# Designing a Minibinder for a Bacterial ASCH Domain-Containing Protein

The target is an ASCH domain-containing protein from bacteria.

Target sequence: MKAITIWQPWGSAIAIEAKGYETRGWATSYRGPIAIHAAKRPYMNIIKALPADTQRLLQQLLNYEGEALPTGAVICTAELVNVWHIVYNPGTDIDKAKHIPIGAESLSKDKHAPDFHDYIVPTAQEIALGDWTPGRYAWELKNIKLLPEPIPAKGQQGLWNWEPPEEVLA

Starting binder: QSRREELKERIGELIDEIEEILMFIVRILGSPDAGSEEARADIAEMREELRQLIRELVKVIRQFIASQ

Structure prediction before any mutation:
Amino acid sequence: MKAITIWQPWGSAIAIEAKGYETRGWATSYRGPIAIHAAKRPYMNIIKALPADTQRLLQQLLNYEGEALPTGAVICTAELVNVWHIVYNPGTDIDKAKHIPIGAESLSKDKHAPDFHDYIVPTAQEIALGDWTPGRYAWELKNIKLLPEPIPAKGQQGLWNWEPPEEVLA
Amino acid sequence: QSRREELKERIGELIDEIEEILMFIVRILGSPDAGSEEARADIAEMREELRQLIRELVKVIRQFIASQ
Repeated sequence: MKAITIWQPWGSAIAIEAKGYETRGWATSYRGPIAIHAAKRPYMNIIKALPADTQRLLQQLLNYEGEALPTGAVICTAELVNVWHIVYNPGTDIDKAKHIPIGAESLSKDKHAPDFHDYIVPTAQEIALGDWTPGRYAWELKNIKLLPEPIPAKGQQGLWNWEPPEEVLA
Repeated sequence: QSRREELKERIGELIDEIEEILMFIVRILGSPDAGSEEARADIAEMREELRQLIRELVKVIRQFIASQ
């Protein structure tokens, strides 16, 4: 199964479906099952360095002060259903906001499956929990399946191959 | 060809991770807890990880240049 390593608290935000898009500076042609691996990296100083409103949102969503977030482990599986290219869009005029992200990109079949017909506008919560800077990509995750318990694994960079135990496989 | 494309993807992945680490080093240094032992230890680990990522990036760029 393909896996991606995500720093906490964003891995847990995905696991509870508070964050439906993982934002990255790179894209992939892969679509299908994907394991969400929570990085080993300590997260408290990461959280403390976020805007105060985002810290309050994360505490409300995750209760990270009352219950430690999992690290160094696969915490859920999902379905990678699309990758969106984040762009400046001249479409709807959102007053002073001006950034209307679009994600529509076929990376594997460049001439057969362009997705420029589709358009999304991220919610304020998605913006708070990601980096929607134009030129980046939003990886759309669906069908989240929380594991009964986190499965320890060493993270790798990029999109890597994880050998799940049999009980994880559908 | 698919190997050159894999190397290009790898370069992009490394650049993105390097940028994220740098951004959070700067954010932590500007935070109220910047002077704590925990923050200094986290930054030290991030700096070491950054050195490793930069070395890997140079290696992958050299492989990409060598691929024809």

Every structure and every binding outcome described here is computed; none has been measured.

## Around W7 and G25

Against the target, the I21->W, F24->L variant is predicted to perform far worse than the baseline, which for now is the starting design. Both positions lie on helix 1 of the binder. I21 packs on the target's W7, while F24 reaches W7, W10, I46 and L50. The model settles on no trustworthy pose for the new design, so the contacts can't tell us what fails. Leucine lacks the aromatic ring that F24 offers those tryptophans, which may be part of it. Only a design predicted to beat the baseline replaces it, so this one is set aside.

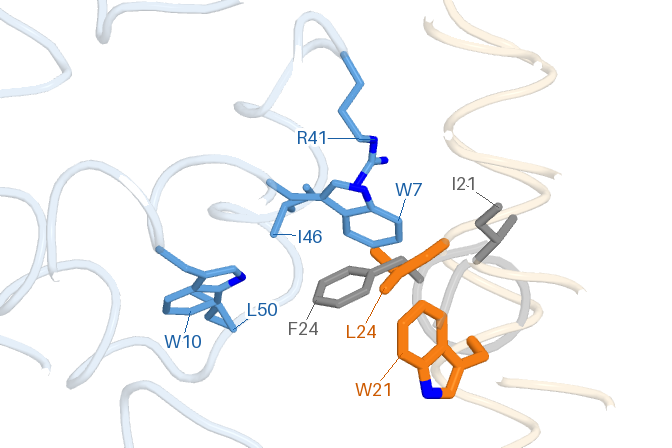
Close-up of I21->W and F24->L, with old side chains in gray, new ones in orange, and target residues W7, W10, R41, I46 and L50 in blue. In every panel, a dashed line is a polar contact in that particular model; the text counts only contacts that most of the models share.

Binding affinity following D16->Q and E20->T is predicted to turn out far lower. On helix 1, D16 hydrogen-bonds to the backbone of the target's G25, packs on G25 and W26, and forms a salt bridge with R136. Q16 keeps the backbone hydrogen bond and touches R24, but the salt bridge is gone. T20 still packs on W7, just as E20 did. The likelier culprit is the neutral glutamine, which can't pair with the charge on R136.

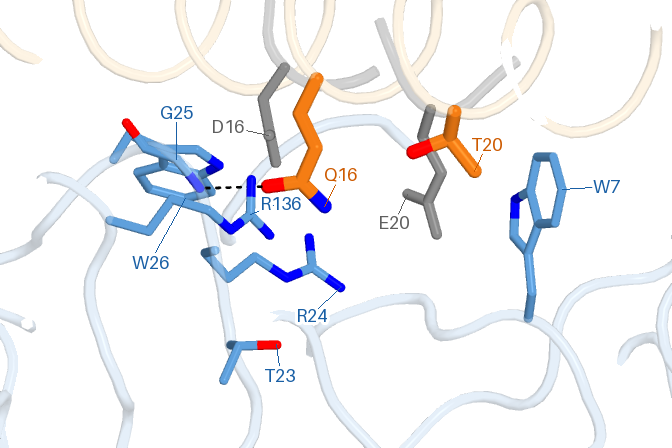
Close-up of D16->Q and E20->T beside target residues W7, T23, R24, G25, W26 and R136.

## The N45 and K48 side

Given E17->D and D33->Y, the model would expect binding that is far weaker. E17, on helix 1, has no lasting contact with the target, and D17 only grazes Q157. D33 sits in the loop between the helices, where it packs on K48 and forms a salt bridge with it. Y33 packs on both N45 and K48, yet has no negative charge to offer the lysine, a plausible cost. Elsewhere, F24 loses W10, I28 loses N45 and M46 loses W7.

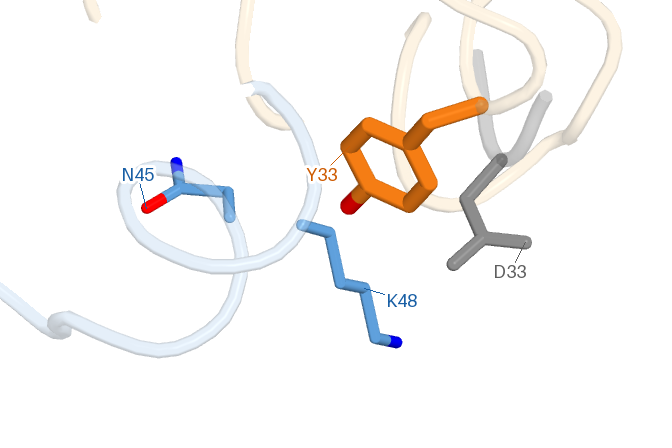
Close-up of D33->Y beside target residues N45 and K48.

Against the target, the I28->V, M46->I variant is predicted to perform far worse than the baseline. I28 packs on N45 from helix 1, and M46 packs on W7 from helix 2. With no reliable pose for the new design, there are no contacts to explain the drop. Both replacements remain hydrophobic, so side-chain size or shape may matter here.

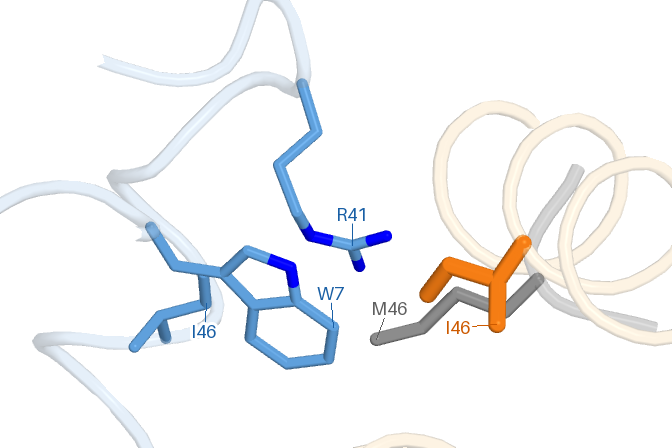
Close-up of M46->I beside target residues W7, R41 and I46.

Binding affinity following E17->D and D42->F is predicted to turn out far lower. On helix 2, D42 hydrogen-bonds to N45 and packs on it. F42 keeps the packing, but its side chain can't hydrogen-bond, which may hurt beside a polar asparagine. D17 now packs on W7. Further along helix 1, E9 gains W26, and E13 gains a salt bridge with R24 and packing on Q157. Against that, D16 no longer packs on G25 or W26, and F24 loses W10.

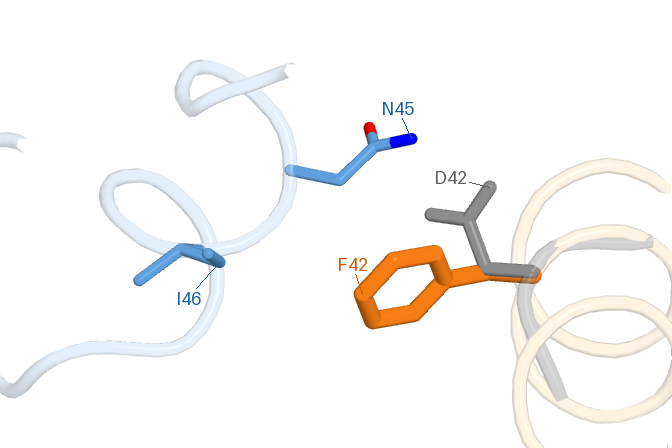
Close-up of D42->F beside target residues N45 and I46, with the old binder laid onto the new pose.

Given E38->P and L53->N, the model would expect diminished binding, a plain drop rather than a drastic one. Both positions are on helix 2. E38 only brushes N45, and so does P38. L53 brushes Q157, while N53 hydrogen-bonds to it. That local gain comes as M46 swaps W7 for R41 and F24 loses W10. Proline tends to disrupt helices, which may explain the shift.

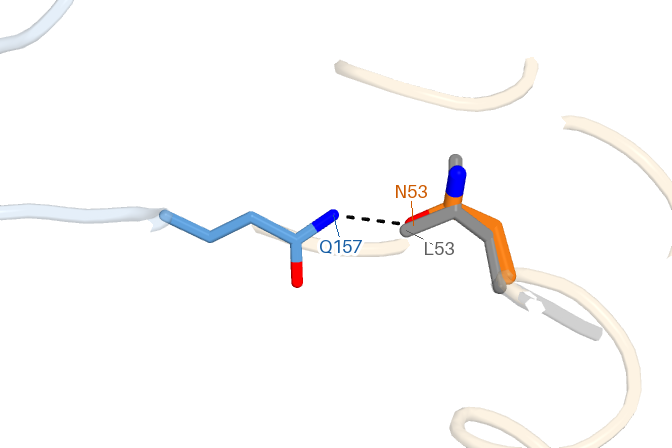
Close-up of L53->N beside target residue Q157.

## Helix 1, from W26 to D131

Against the target, the E13->R, I28->W variant is predicted to perform far worse than the baseline. E13 packs on W26 and G158, and I28 packs on N45. The new design yields no dependable pose, so its contacts are unknown. One possibility is that R13 brings positive charge into a region where the target already has R24.

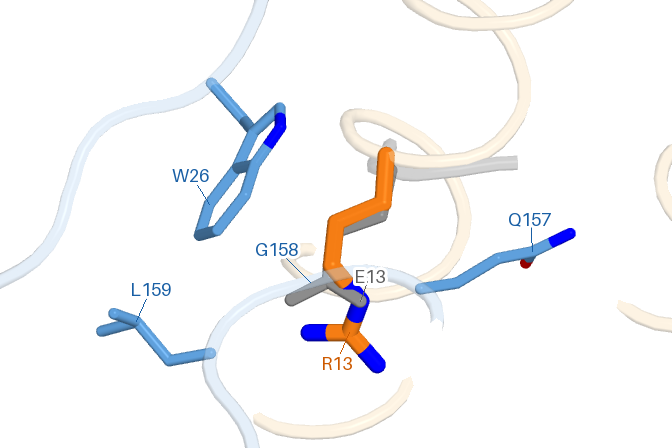
Close-up of E13->R beside target residues W26, Q157, G158 and L159.

Binding affinity following G12->Y and D16->M is predicted to turn out far lower. G12 merely skims W26, whereas D16 holds the G25 backbone and R136. Again the model commits to no pose. Methionine has no charge to pair with R136, so losing that salt bridge is a reasonable suspect, though the bulk of Y12 can't be ruled out.

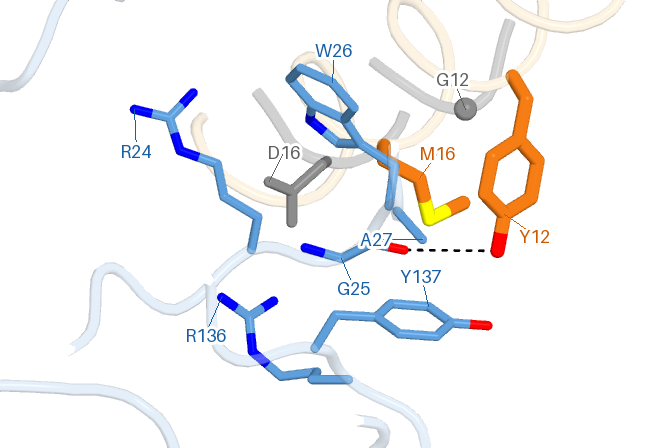
Close-up of G12->Y and D16->M beside target residues R24, G25, W26, A27, R136 and Y137.

Given E19->Y and E20->Q, the model would expect improved binding. Both replacements are carried forward into a new baseline. E19 has no lasting contact with the target, while Y19 hydrogen-bonds to D131. Q20 goes on packing against W7 as E20 did. Swapping a negative glutamate for a neutral tyrosine near the negative D131 probably helps, but the two changes arrive together and can't be credited separately.

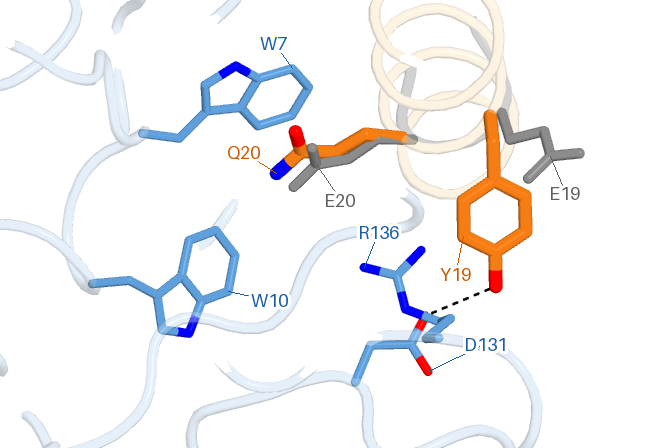
Close-up of E19->Y and E20->Q beside target residues W7, W10, D131 and R136.

Against the target, the D16->Q, L53->A variant is predicted to perform far worse than the baseline. In the new baseline, D16 packs on R24 as well as G25 and W26, and keeps its backbone hydrogen bond and its salt bridge with R136. L53 only skims Q157. No convincing pose emerges for the replacements. The result fits the idea that position 16 needs a negative charge, although L53->A may contribute.

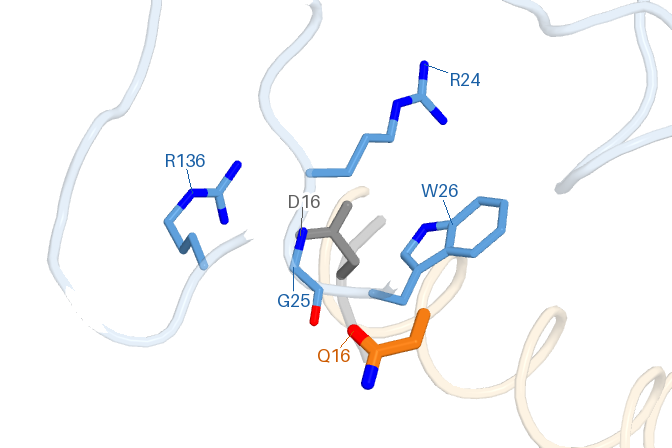
Close-up of D16->Q beside target residues R24, G25, W26 and R136.

## Q157 and N45, at opposite ends

Binding affinity following E17->T and D42->S is predicted to turn out far lower. In the baseline E17 packs on Q157; the shorter T17 has no steady contact, probably for want of reach. S42 preserves the hydrogen bond to N45. E13 picks up a salt bridge with R24 and packing on Q157, but F24 loses W10 and L50, and I28 loses N45.

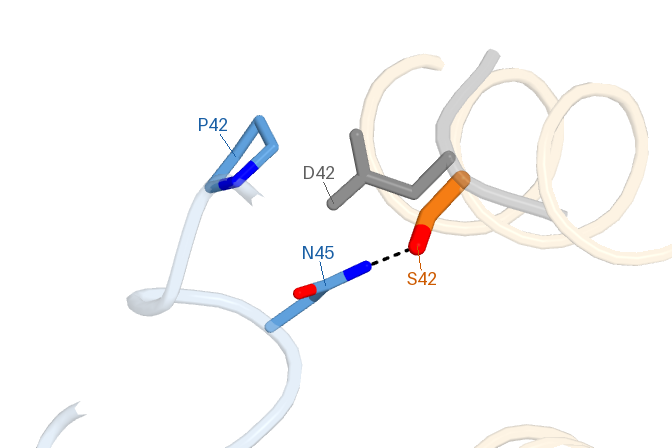
Close-up of D42->S beside target residues P42 and N45.

Given R10->N and A39->Y, the model would expect binding that is far weaker. R10 brushes Q157, and N10 has no steady contact. On helix 2, A39 brushes N45, while Y39 packs on it. E9 gains W26, and E13 gains a salt bridge with R24 and a hydrogen bond to W26. Meanwhile E17 loses Q157, and F24 loses W10 and L50. The much larger tyrosine may be what unsettles F24.

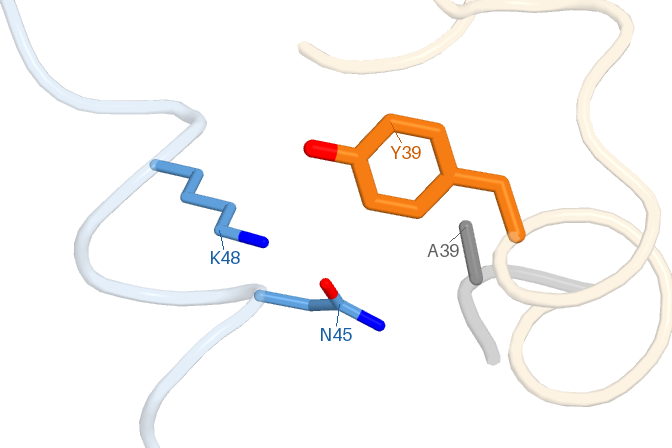
Close-up of A39->Y beside target residues N45 and K48.

Against the target, the R10->Q, M46->I variant is predicted to perform far worse than the baseline. Q10 still brushes Q157, much as R10 does. M46 packs on W7, but I46 only skims W7 and R41, perhaps because its side chain is shorter. L14 gains Q157, Y19 gains R136 and F24 gains N45. In exchange, E17 loses Q157, and F24 loses W10 and L50.

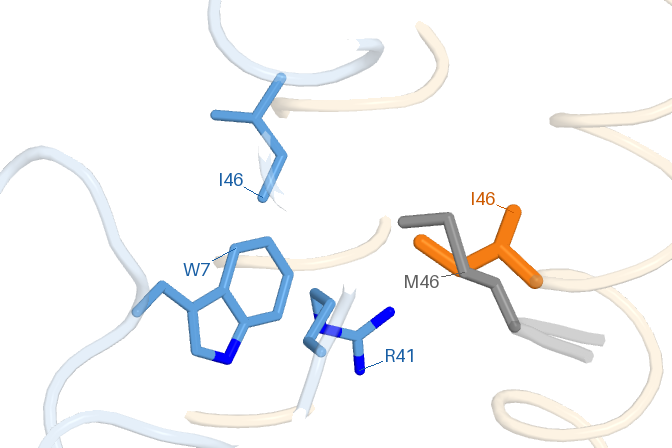
Close-up of M46->I, here in the newer baseline, beside target residues W7, R41 and I46.

## W26, D131 and R136

Binding affinity following E13->I and M23->K is predicted to turn out higher, and both replacements join the baseline. E13 packs on W26 and G158; I13 packs on both and on Q157 too. M23 barely meets D131, whereas K23 forms a salt bridge with it, as opposite charges should. E17 also gains a hydrogen bond to Q157, and Y19 now packs on D131 and R136. Which replacement matters more is left open.

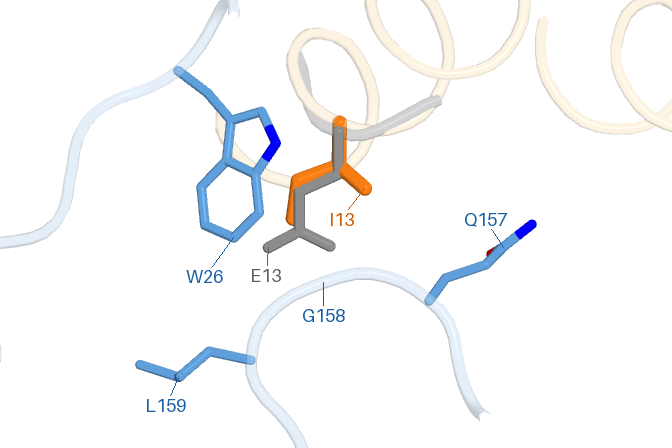
Close-up of E13->I beside target residues W26, Q157, G158 and L159.

Given D16->P and I21->G, the model would expect binding that is far weaker. P16 still packs on G25 and W26, but loses R24, the backbone hydrogen bond and the salt bridge with R136. G21 has no side chain to cover W7, a likely part of the loss. M46 gains R41 and L53 gains Q157, yet the hydrogen bond from E17 to Q157 disappears, as do Y19's contacts with D131.

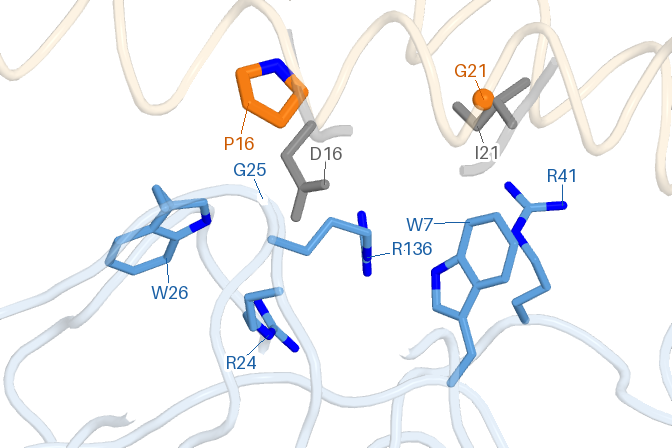
Close-up of D16->P and I21->G beside target residues W7, R24, G25, W26, R41 and R136.

Against the target, the D16->S, Y19->F variant is predicted to perform worse than the baseline, by a plain margin. S16 keeps the hydrogen bond to the G25 backbone and the packing on G25, but not the salt bridge with R136. F19 loses its hold on D131 and R136. Both replacements remove a polar or charged partner, so the loss makes sense, but it can't be divided between them.

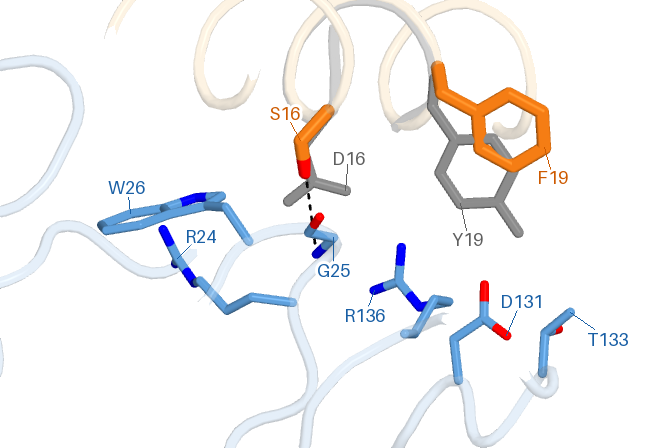
Close-up of D16->S and Y19->F beside target residues R24, G25, W26, D131, T133 and R136.

Binding affinity following D16->L and E17->K is predicted to turn out far lower. D16 has its usual partners, and E17 packs on Q157 and hydrogen-bonds to it. The model offers no firm pose for L16 and K17. Leucine can neither hydrogen-bond through its side chain nor pair with R136, which probably counts against it.

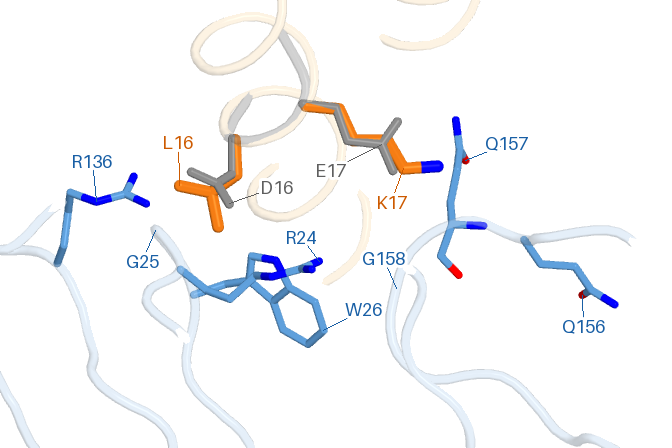
Close-up of D16->L and E17->K beside target residues R24, G25, W26, R136, Q156, Q157 and G158, with the variant laid onto the earlier design's pose.

## Helix 2 and the tryptophans

Given E49->M and E56->K, the model would expect binding that is essentially unaltered, so the baseline stays. On helix 2, E49 forms a salt bridge with R41, and the uncharged M49 has no steady contact. K56 keeps the hydrogen bond to Q157 that E56 makes. D42 picks up a salt bridge with R41, which may compensate, and the backbone of E38 hydrogen-bonds to N45.

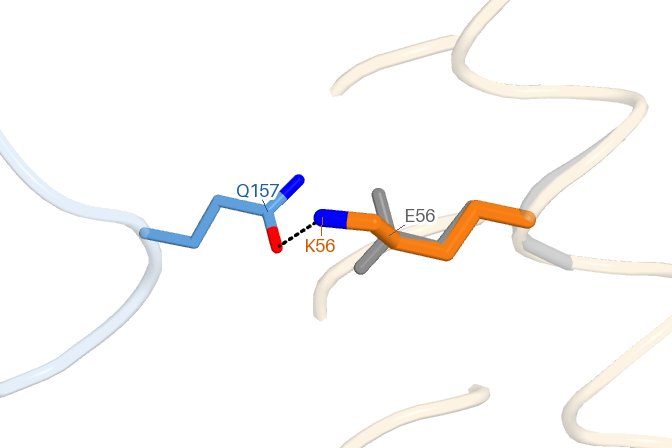
Close-up of E56->K beside target residue Q157.

Against the target, the Q20->Y, I21->Y variant is predicted to perform on par with the baseline, and it isn't carried forward. Y20 packs on W7 like Q20 and adds a hydrogen bond to W10. Y21 packs on W7 like I21. D42 and M46 gain R41, and E38's backbone gains N45, while F24 loses W10 and E49 loses R41. These gains and losses may roughly cancel.

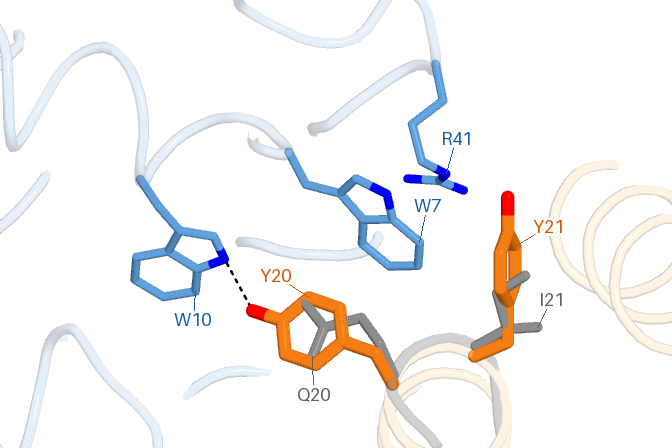
Close-up of Q20->Y and I21->Y beside target residues W7, W10 and R41.

## The whole interface

The overall best is therefore the starting design with E13->I, E19->Y, E20->Q and M23->K, predicted to bind far better than the start.

Final binder: QSRREELKERIGILIDEIYQILKFIVRILGSPDAGSEEARADIAEMREELRQLIRELVKVIRQFIASQ

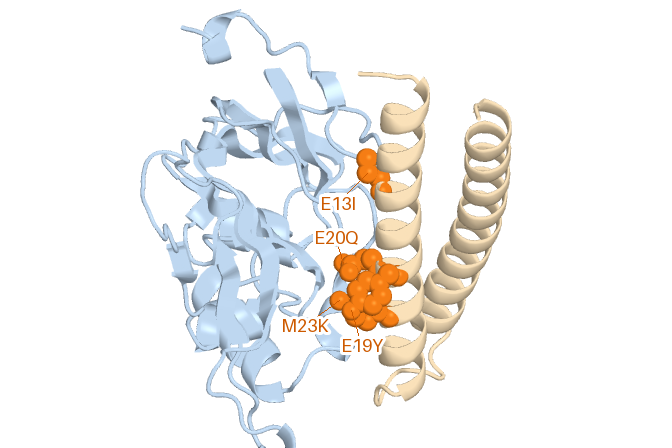
The whole final complex, with the target in pale blue, the binder in pale orange, and the side chains that differ from the start as orange spheres.

## What this target wants from a binder

The predictions favor a helix 1 that matches its charges to the target's. Position 16 gives the steadiest lesson: aspartate meets the G25 backbone and R136, and glutamine, methionine, proline, serine and leucine all fare worse there, though always alongside another replacement. Near D131, the model favors tyrosine at 19 and lysine at 23 and gives no reason to put negative charge there. At 13, isoleucine suits W26, Q157 and G158.

Toward W7 and W10, the predictions favor keeping phenylalanine at 24 and methionine at 46. Position 21 needs a side chain that covers W7: isoleucine and tyrosine both serve, while glycine and tryptophan appear only in losing pairs. Position 20 accepts glutamine or tyrosine.

Around N45 and K48, the safer choices are isoleucine at 28, aspartate at 33 and aspartate at 42. Glutamate at 17 is worth keeping for Q157. Positions 49 and 56 look more forgiving, since changing both together costs little.

What to avoid is trading a charged partner for a neutral one at 16, or judging a replacement by its own new contact alone. Several designs gain one locally while F24 slips away from W10. Most of these lessons come from paired replacements, so they are best held as leads to test one at a time.